# Side-chain choices in a minibinder for ribosomal protein eL30

The target is the large ribosomal subunit protein eL30 from the DPANN group.

Target sequence: MDVNIEIRRAVDTGKVDFGEKQTEKNILKGNGELIIISSNAKKLLKERLEHYSKLSEIPFYEFPGTSNELGSVCGKPFAVSVMTVLNKGKSKIIEIKDTEQTTKKKVTRKNPKKTTKKTVKDK

Starting binder sequence: SRAFERFIRRLLRKIHRIMNEAEGASAEELRKAIRQIEQLIRDAERELRKLERMEGAEEDIFEVHLLMGELNLAQGELERDLREAEANNQ

A model of the two together, with the target as the first chain:
Amino acid sequence: MDVNIEIRRAVDTGKVDFGEKQTEKNILKGNGELIIISSNAKKLLKERLEHYSKLSEIPFYEFPGTSNELGSVCGKPFAVSVMTVLNKGKSKIIEIKDTEQTTKKKVTRKNPKKTTKKTVKDK
Amino acid sequence: SRAFERFIRRLLRKIHRIMNEAEGASAEELRKAIRQIEQLIRDAERELRKLERMEGAEEDIFEVHLLMGELNLAQGELERDLREAEANNQ
């Protein structure tokens, strides 16, 4: 599936919000079927939105182009750094998360069961 | 770790519910929503202090800090909406 075609189809047949402010509001409400962010968005913004979308159980996708390219894909005369897909409409954009966008790396957060005594740096 | 994941998900569900109920809400409902967010901030602060005393909780501490950022954002949005509602209800 062509991601660009599916993004445009979501814009044309579904419901989307554009912009950082609207996306943050949608995340706070738990609204949205997918968050899409451009590759040239600010690093802190990407990290923050990725974390919160994951916590809100909203899939997160980094579009491999610039905000200008994402805006063009959406058929808009403005750059799109981030957008919320509220309803996919007739698109298959939600299926993008079934590929490998999600690094399902569930590292164990607990301490590995090592010896009770690690080599401690004796001060 | 599972208890922490449940804490985060429960808090997020409450945030989502509060913010959805506050959409287009009256000033009275917005004041209630703000008090509910303030309670969640206190819950997150308590969890943060607990985690800071634990060994190996660095990832969980980071997640609580991000959650507190969202809570502060929610509080600010609600406070702005309240001021607008009070001005319009005039």

Every structure and binding outcome described here is a computational prediction, not a measurement.

## I15->M

What happens when a branched isoleucine in the binder's first helix becomes a flexible methionine?

Result: Predicted affinity decreases, and the starting design remains the incumbent, or best design so far. Neither version can be placed reliably on the target, so contacts cannot explain the difference.

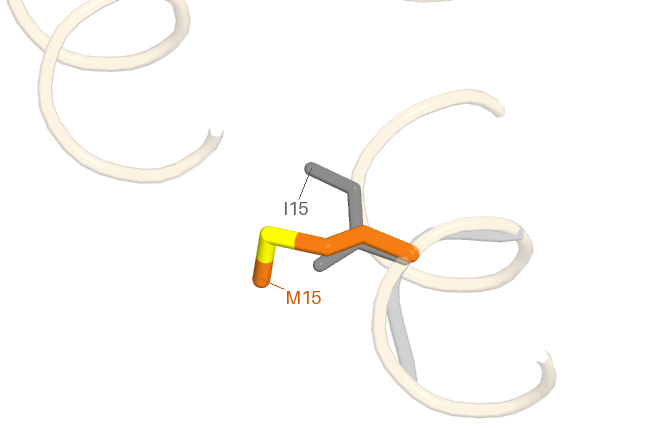
I15->M, with the old binder overlaid on the new pose and no target residue near enough to draw; close-ups show the old side chain in gray, the new in orange and target residues in blue. The close-ups each come from a single predicted structure, whose polar contacts are dashed; the text follows the consensus of the predictions, so the two can differ.

## L67->P

What does proline do in place of a leucine in the binder's third helix?

Result: The mutation lowers predicted affinity and is dropped. There is no dependable binding geometry before or after. Proline lacks the backbone NH that a helix uses for hydrogen bonding, so distortion of helix 3 is a plausible cause.

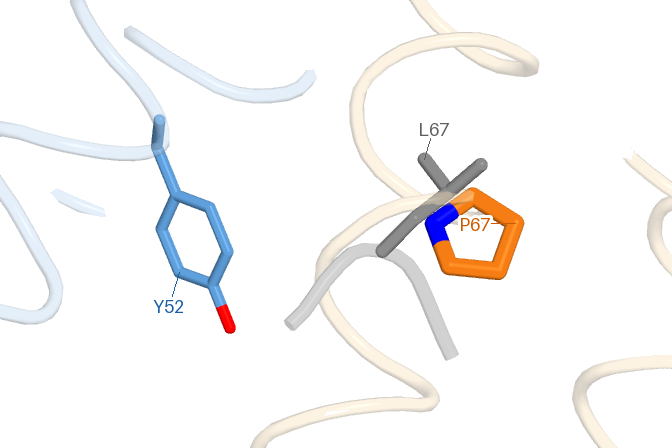
L67->P, shown with target Y52.

## L73->P

How does the same substitution fare farther along helix 3?

Result: Again predicted affinity falls below that of the starting design. Both placements are uncertain, which leaves only a general inference: proline probably disturbs the helix here too.

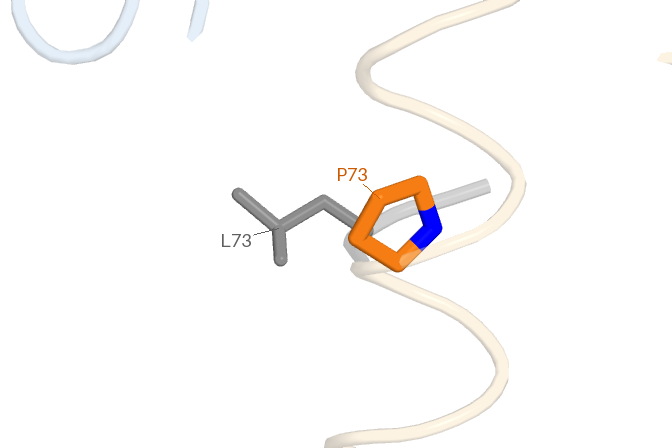
L73->P, with the old binder overlaid on the new pose and no target residue within drawing range.

## L66->S

What if another helix 3 leucine becomes a small, polar serine?

Result: Predicted affinity decreases, so the incumbent stays. Serine offers less nonpolar surface and favors helices less than leucine does. Either could matter, but neither design docks convincingly enough to tell.

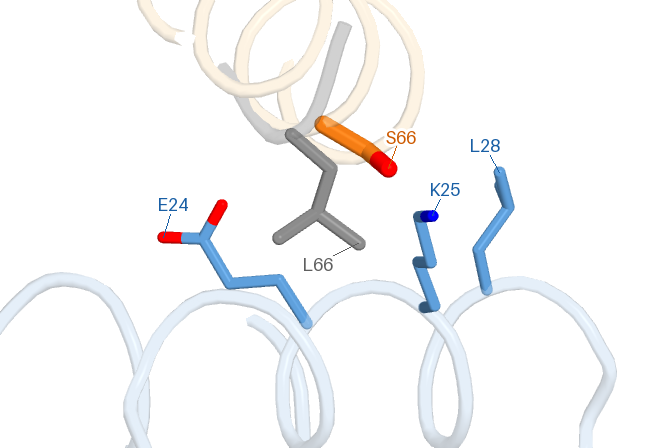
L66->S, with the old binder overlaid on the new pose beside target E24, K25 and L28.

## E70->M

What follows from exchanging a charged glutamate in helix 3 for methionine?

Result: Predicted affinity increases greatly, and this mutant becomes the incumbent. The binder, previously without a reliable placement, now has a defined one, with its M70 against target L28, Y52 and L55.

These residues form a hydrophobic patch on the target's helices. Burying glutamate there would strip water from a charge with little compensation, whereas methionine can mold itself to nonpolar neighbors. That difference probably explains the gain.

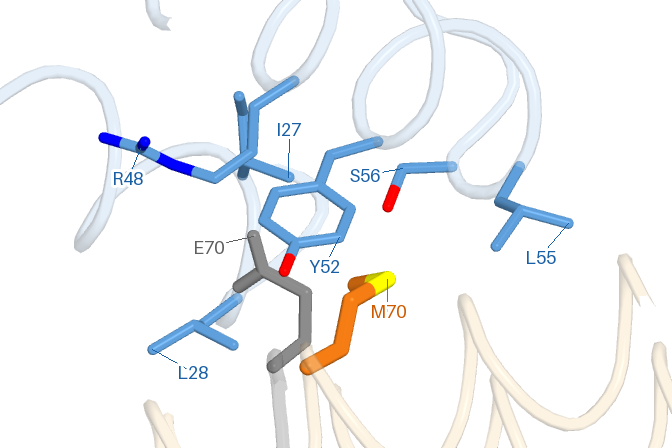
E70->M among target I27, L28, R48, Y52, L55 and S56.

## M70->K

Lysine is also long and flexible, so how does it compare at binder position 70?

Result: A large decrease in predicted affinity follows, and M70 is kept. Where methionine rests on target L28, Y52 and L55, lysine leaves the binder with no trustworthy placement. Both charges tried here fare poorly, suggesting that the patch needs nonpolar character and that length is not enough.

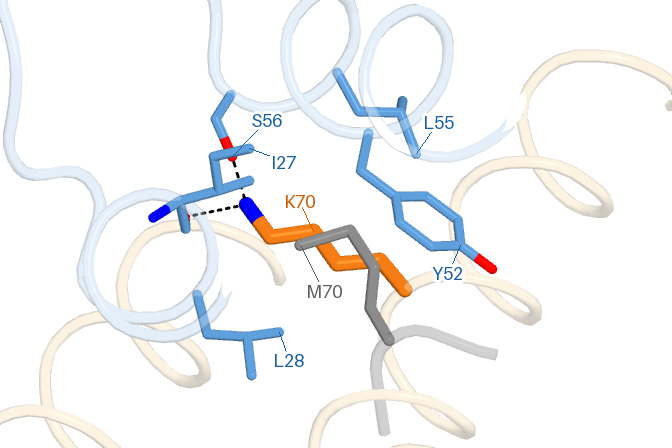
M70->K, shown with target I27, L28, Y52, L55 and S56.

## H16->Y

What does a larger aromatic ring do at this position in helix 1?

Result: Predicted affinity is essentially unchanged, and the incumbent keeps H16. The histidine lies against target K29 and G30. Tyrosine retains those neighbors, reaches target L28 and hydrogen-bonds to target S56, but binder M19 loses its contact with target K29. The gains and the loss may offset each other.

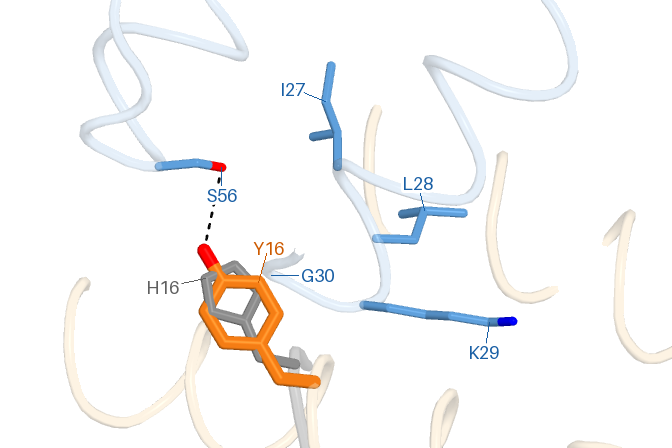
H16->Y beside target I27, L28, K29, G30 and S56.

## M19->Q

What if a helix 1 methionine gives way to glutamine, similar in size but polar?

Result: This mutant has lower predicted affinity, so M19 stays. Both side chains lie against target L28 and K29. Elsewhere, binder H16 gains contact with target L28, while binder E77 loses its salt bridge to target K21. An amide may suit the leucine and the lysine's carbon chain less well than methionine does, though the lost bridge could also contribute.

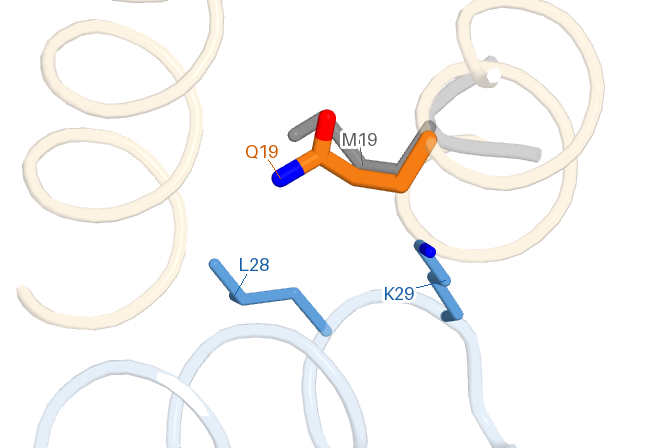
M19->Q next to target L28 and K29.

## L66->M

How does methionine serve at position 66 in helix 3?

Result: Predicted affinity holds about steady, and L66 is retained. Either residue contacts target H51. Given the earlier serine mutant, the position seems to prefer a sizable nonpolar group, although serine was tried in a different background. The salt bridge from binder E77 to target K21 disappears here too, which suggests that it is worth little alone.

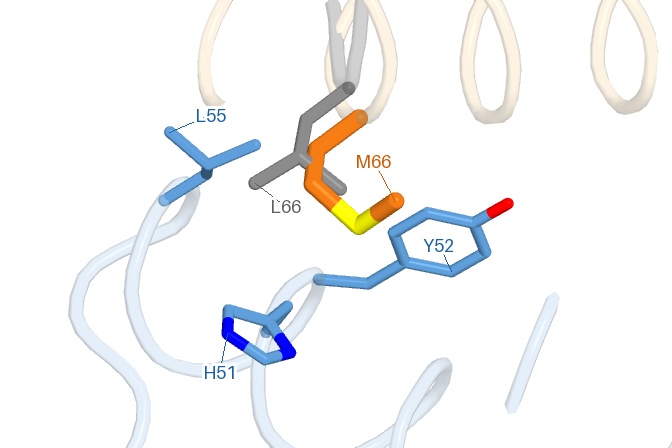
L66->M with target H51, Y52 and L55.

## E77->H

What comes of replacing this helix 3 glutamate with histidine?

Result: Predicted affinity increases, and H77 joins M70 in the incumbent. Glutamate forms salt bridges with target K21 and K25 and rests against the latter. Histidine instead lies against target K21, E24 and K25 and hydrogen-bonds to E24, while binder D81 picks up a salt bridge to target K25.

This part of the target carries both charges. A largely neutral ring that can hydrogen-bond may fit that mixture better than a carboxylate near target E24.

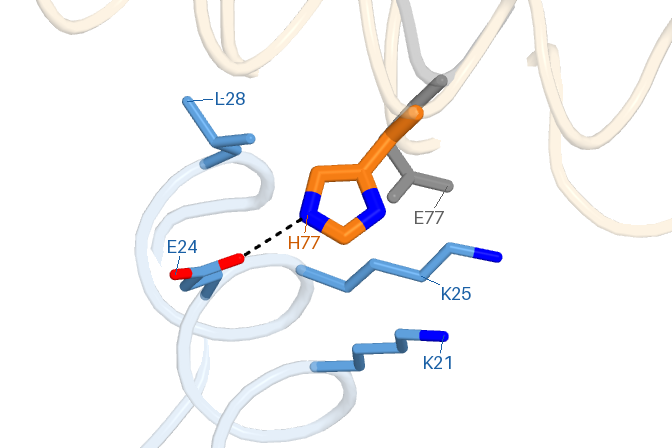
E77->H among target K21, E24, K25 and L28.

## I8->K + I15->M + E63->I

What happens when helix 1 receives a lysine and a methionine while helix 3 trades a glutamate for isoleucine?

Result: Together the mutations raise predicted affinity, and all three are carried forward. Binder I8 and E63 have no persistent target contact, whereas K8 and I63 each graze target L55. Binder M15 sits against target L28, which I15 only brushes, and binder N20 gains a hydrogen bond to target N31.

Fuller coverage of the hydrophobic patch may help, but no single mutation can take the credit. I15->M alone lowers predicted affinity in the starting design, so either its effect depends on the background or its companions outweigh it.

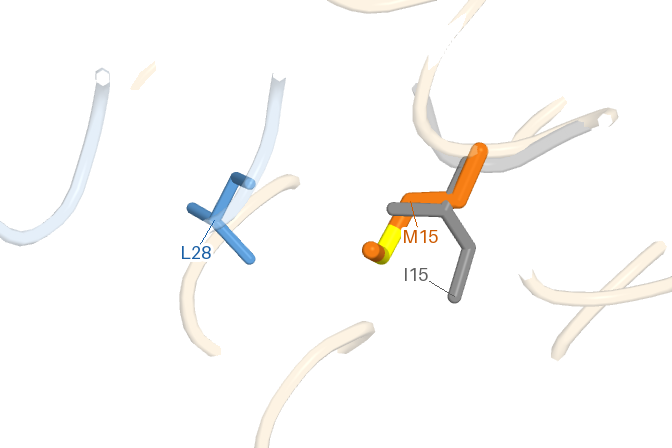
The I15->M mutation of the combined mutant, beside target L28.

## M15->L

How does leucine compare with the new methionine in helix 1?

Result: There is no clear change in predicted affinity, and M15 remains. Leucine makes only glancing contact with target L28, while binder H77 gains packing against target E24. Close contact from position 15 therefore seems dispensable, or else is compensated elsewhere.

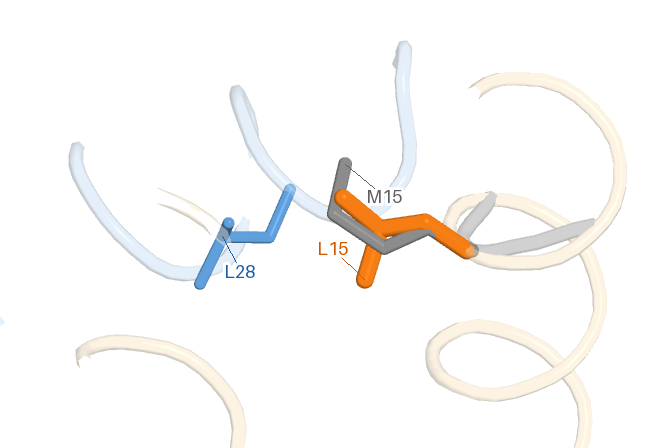
M15->L next to target L28.

## G69->M

What does a long side chain do where helix 3 has only glycine?

Result: Predicted affinity stays roughly level, so the incumbent keeps G69. Glycine just skims target Y52, whereas methionine settles against both Y52 and R48 of the target. The contacts do not explain why this added packing brings no benefit.

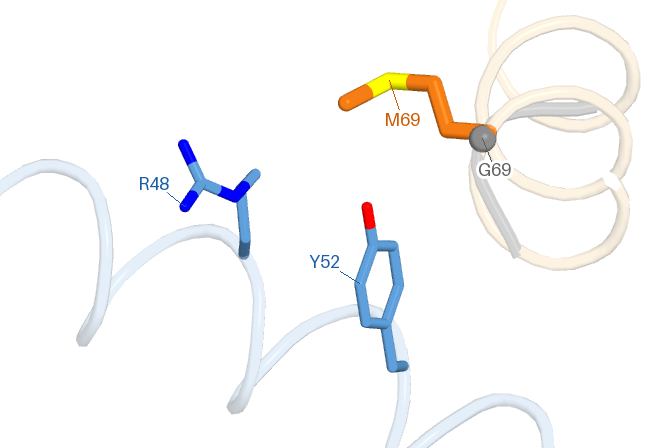
G69->M with target R48 and Y52.

## K8->I + F62->M + A74->L

What if position 8 in helix 1 returns to isoleucine, while helix 3 swaps a phenylalanine for methionine and an alanine for leucine?

Result: Predicted affinity decreases sharply, and none of these mutations is kept. Binder position 8 loses its light touch on target L55, and M62 does not maintain the contact that F62 makes with target H51. Binder L74, like A74, meets target L28.

The wider interface also shifts. Binder M19 gains packing against target K25, and binder E23 against target K29. However, the binder loses the N20 hydrogen bond to target N31, the H77 contact with target K21 and the D81 salt bridge to target K25. Extra bulk at position 74 may displace the binder, or the aromatic ring at 62 may be missed, but this mutant cannot separate the causes.

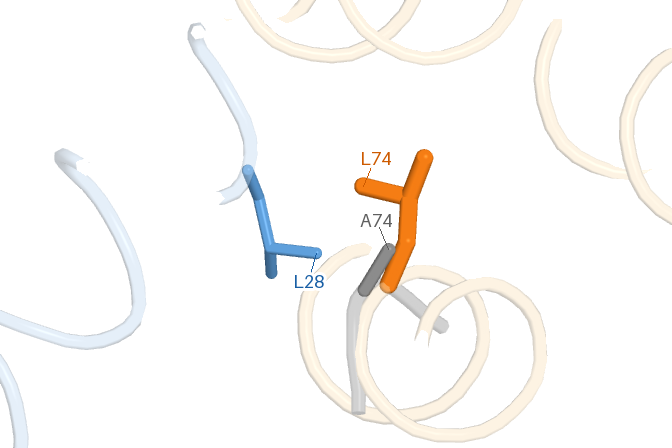
The A74->L mutation of the combined mutant, beside target L28.

## D81->E

What is the effect of lengthening this acidic helix 3 side chain by one carbon?

Result: The mutant about matches the incumbent in predicted affinity, and D81 stays. Aspartate and glutamate both form a salt bridge with target K25, whose flexibility probably accommodates either length.

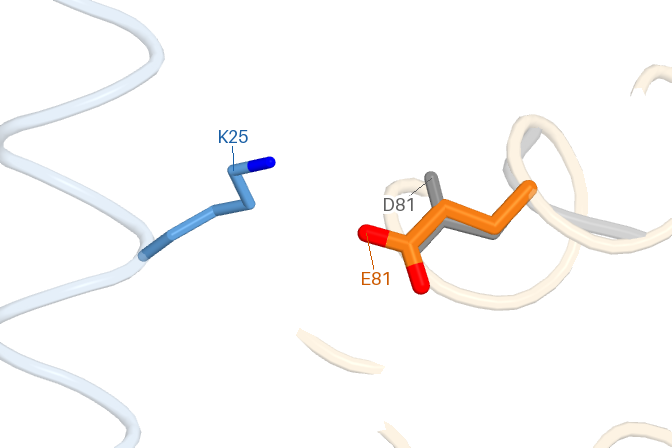
D81->E near target K25, with the old binder overlaid on the new pose.

## L73->K

How does a positive charge fare in place of leucine at position 73 in helix 3?

Result: Predicted affinity is much the same, so L73 is retained. Leucine contacts target E24, L28 and Y52. Lysine lies against target E24 and R48, close to the arginine's like charge, and binder A74 loses contact with target L28.

These changes look costly, and the contacts do not fully explain the tolerance. Position 73 may sit at the patch's rim, where a charge can stay wet. The earlier decrease with proline would then reflect backbone strain more than the loss of leucine.

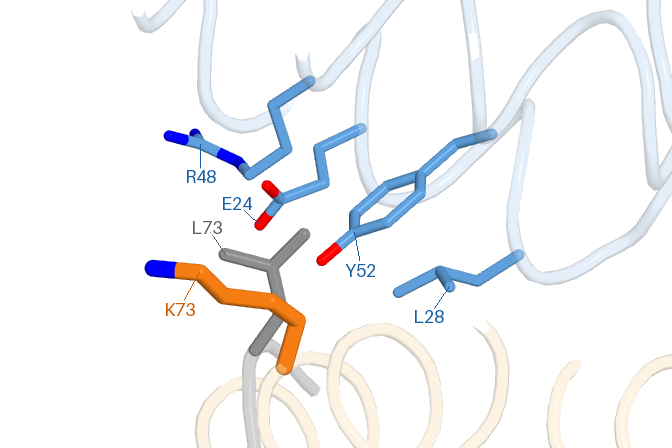
L73->K among target E24, L28, R48 and Y52.

## The overall best design

The final incumbent carries I8->K + I15->M + E63->I + E70->M + E77->H. Its predicted affinity is far above that of the start, and its interface is modelled with confidence.

Final binder sequence: SRAFERFKRRLLRKMHRIMNEAEGASAEELRKAIRQIEQLIRDAERELRKLERMEGAEEDIFIVHLLMGMLNLAQGHLERDLREAEANNQ

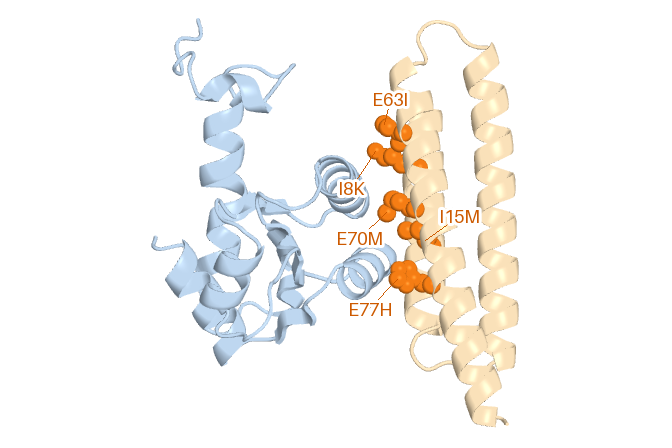
The whole final complex, with the target in pale blue, the binder in pale orange and side chains that differ from the start as orange spheres.

## What this target wants from a binder

Above all, the predictions favor a nonpolar side chain, here methionine, at binder position 70, facing target L28, Y52 and L55. Around it, binder M15, M19, L73 and A74 cover target L28, binder L12 and L66 meet target L55, and binder F62 and L66 meet target H51. Methionine is preferred to glutamine at 19, while leucine and methionine serve about equally at 15 and 66.

At the polar border, the predictions favor histidine over glutamate at binder position 77, by target K21, E24 and K25, and accept either acid at 81. In the final model, binder H16 hydrogen-bonds to target S56, binder N20 to target N31 and the K29 backbone, and binder E23 forms a salt bridge with target K29.

The predictions argue against a charge at binder position 70 and against K8->I + F62->M + A74->L as a set. In the starting background, they also disfavor proline at 67 or 73 and serine at 66. Larger side chains at 16 and 69 add contact without raising predicted affinity, so matching the chemistry of the central patch appears to matter more than enlarging the interface.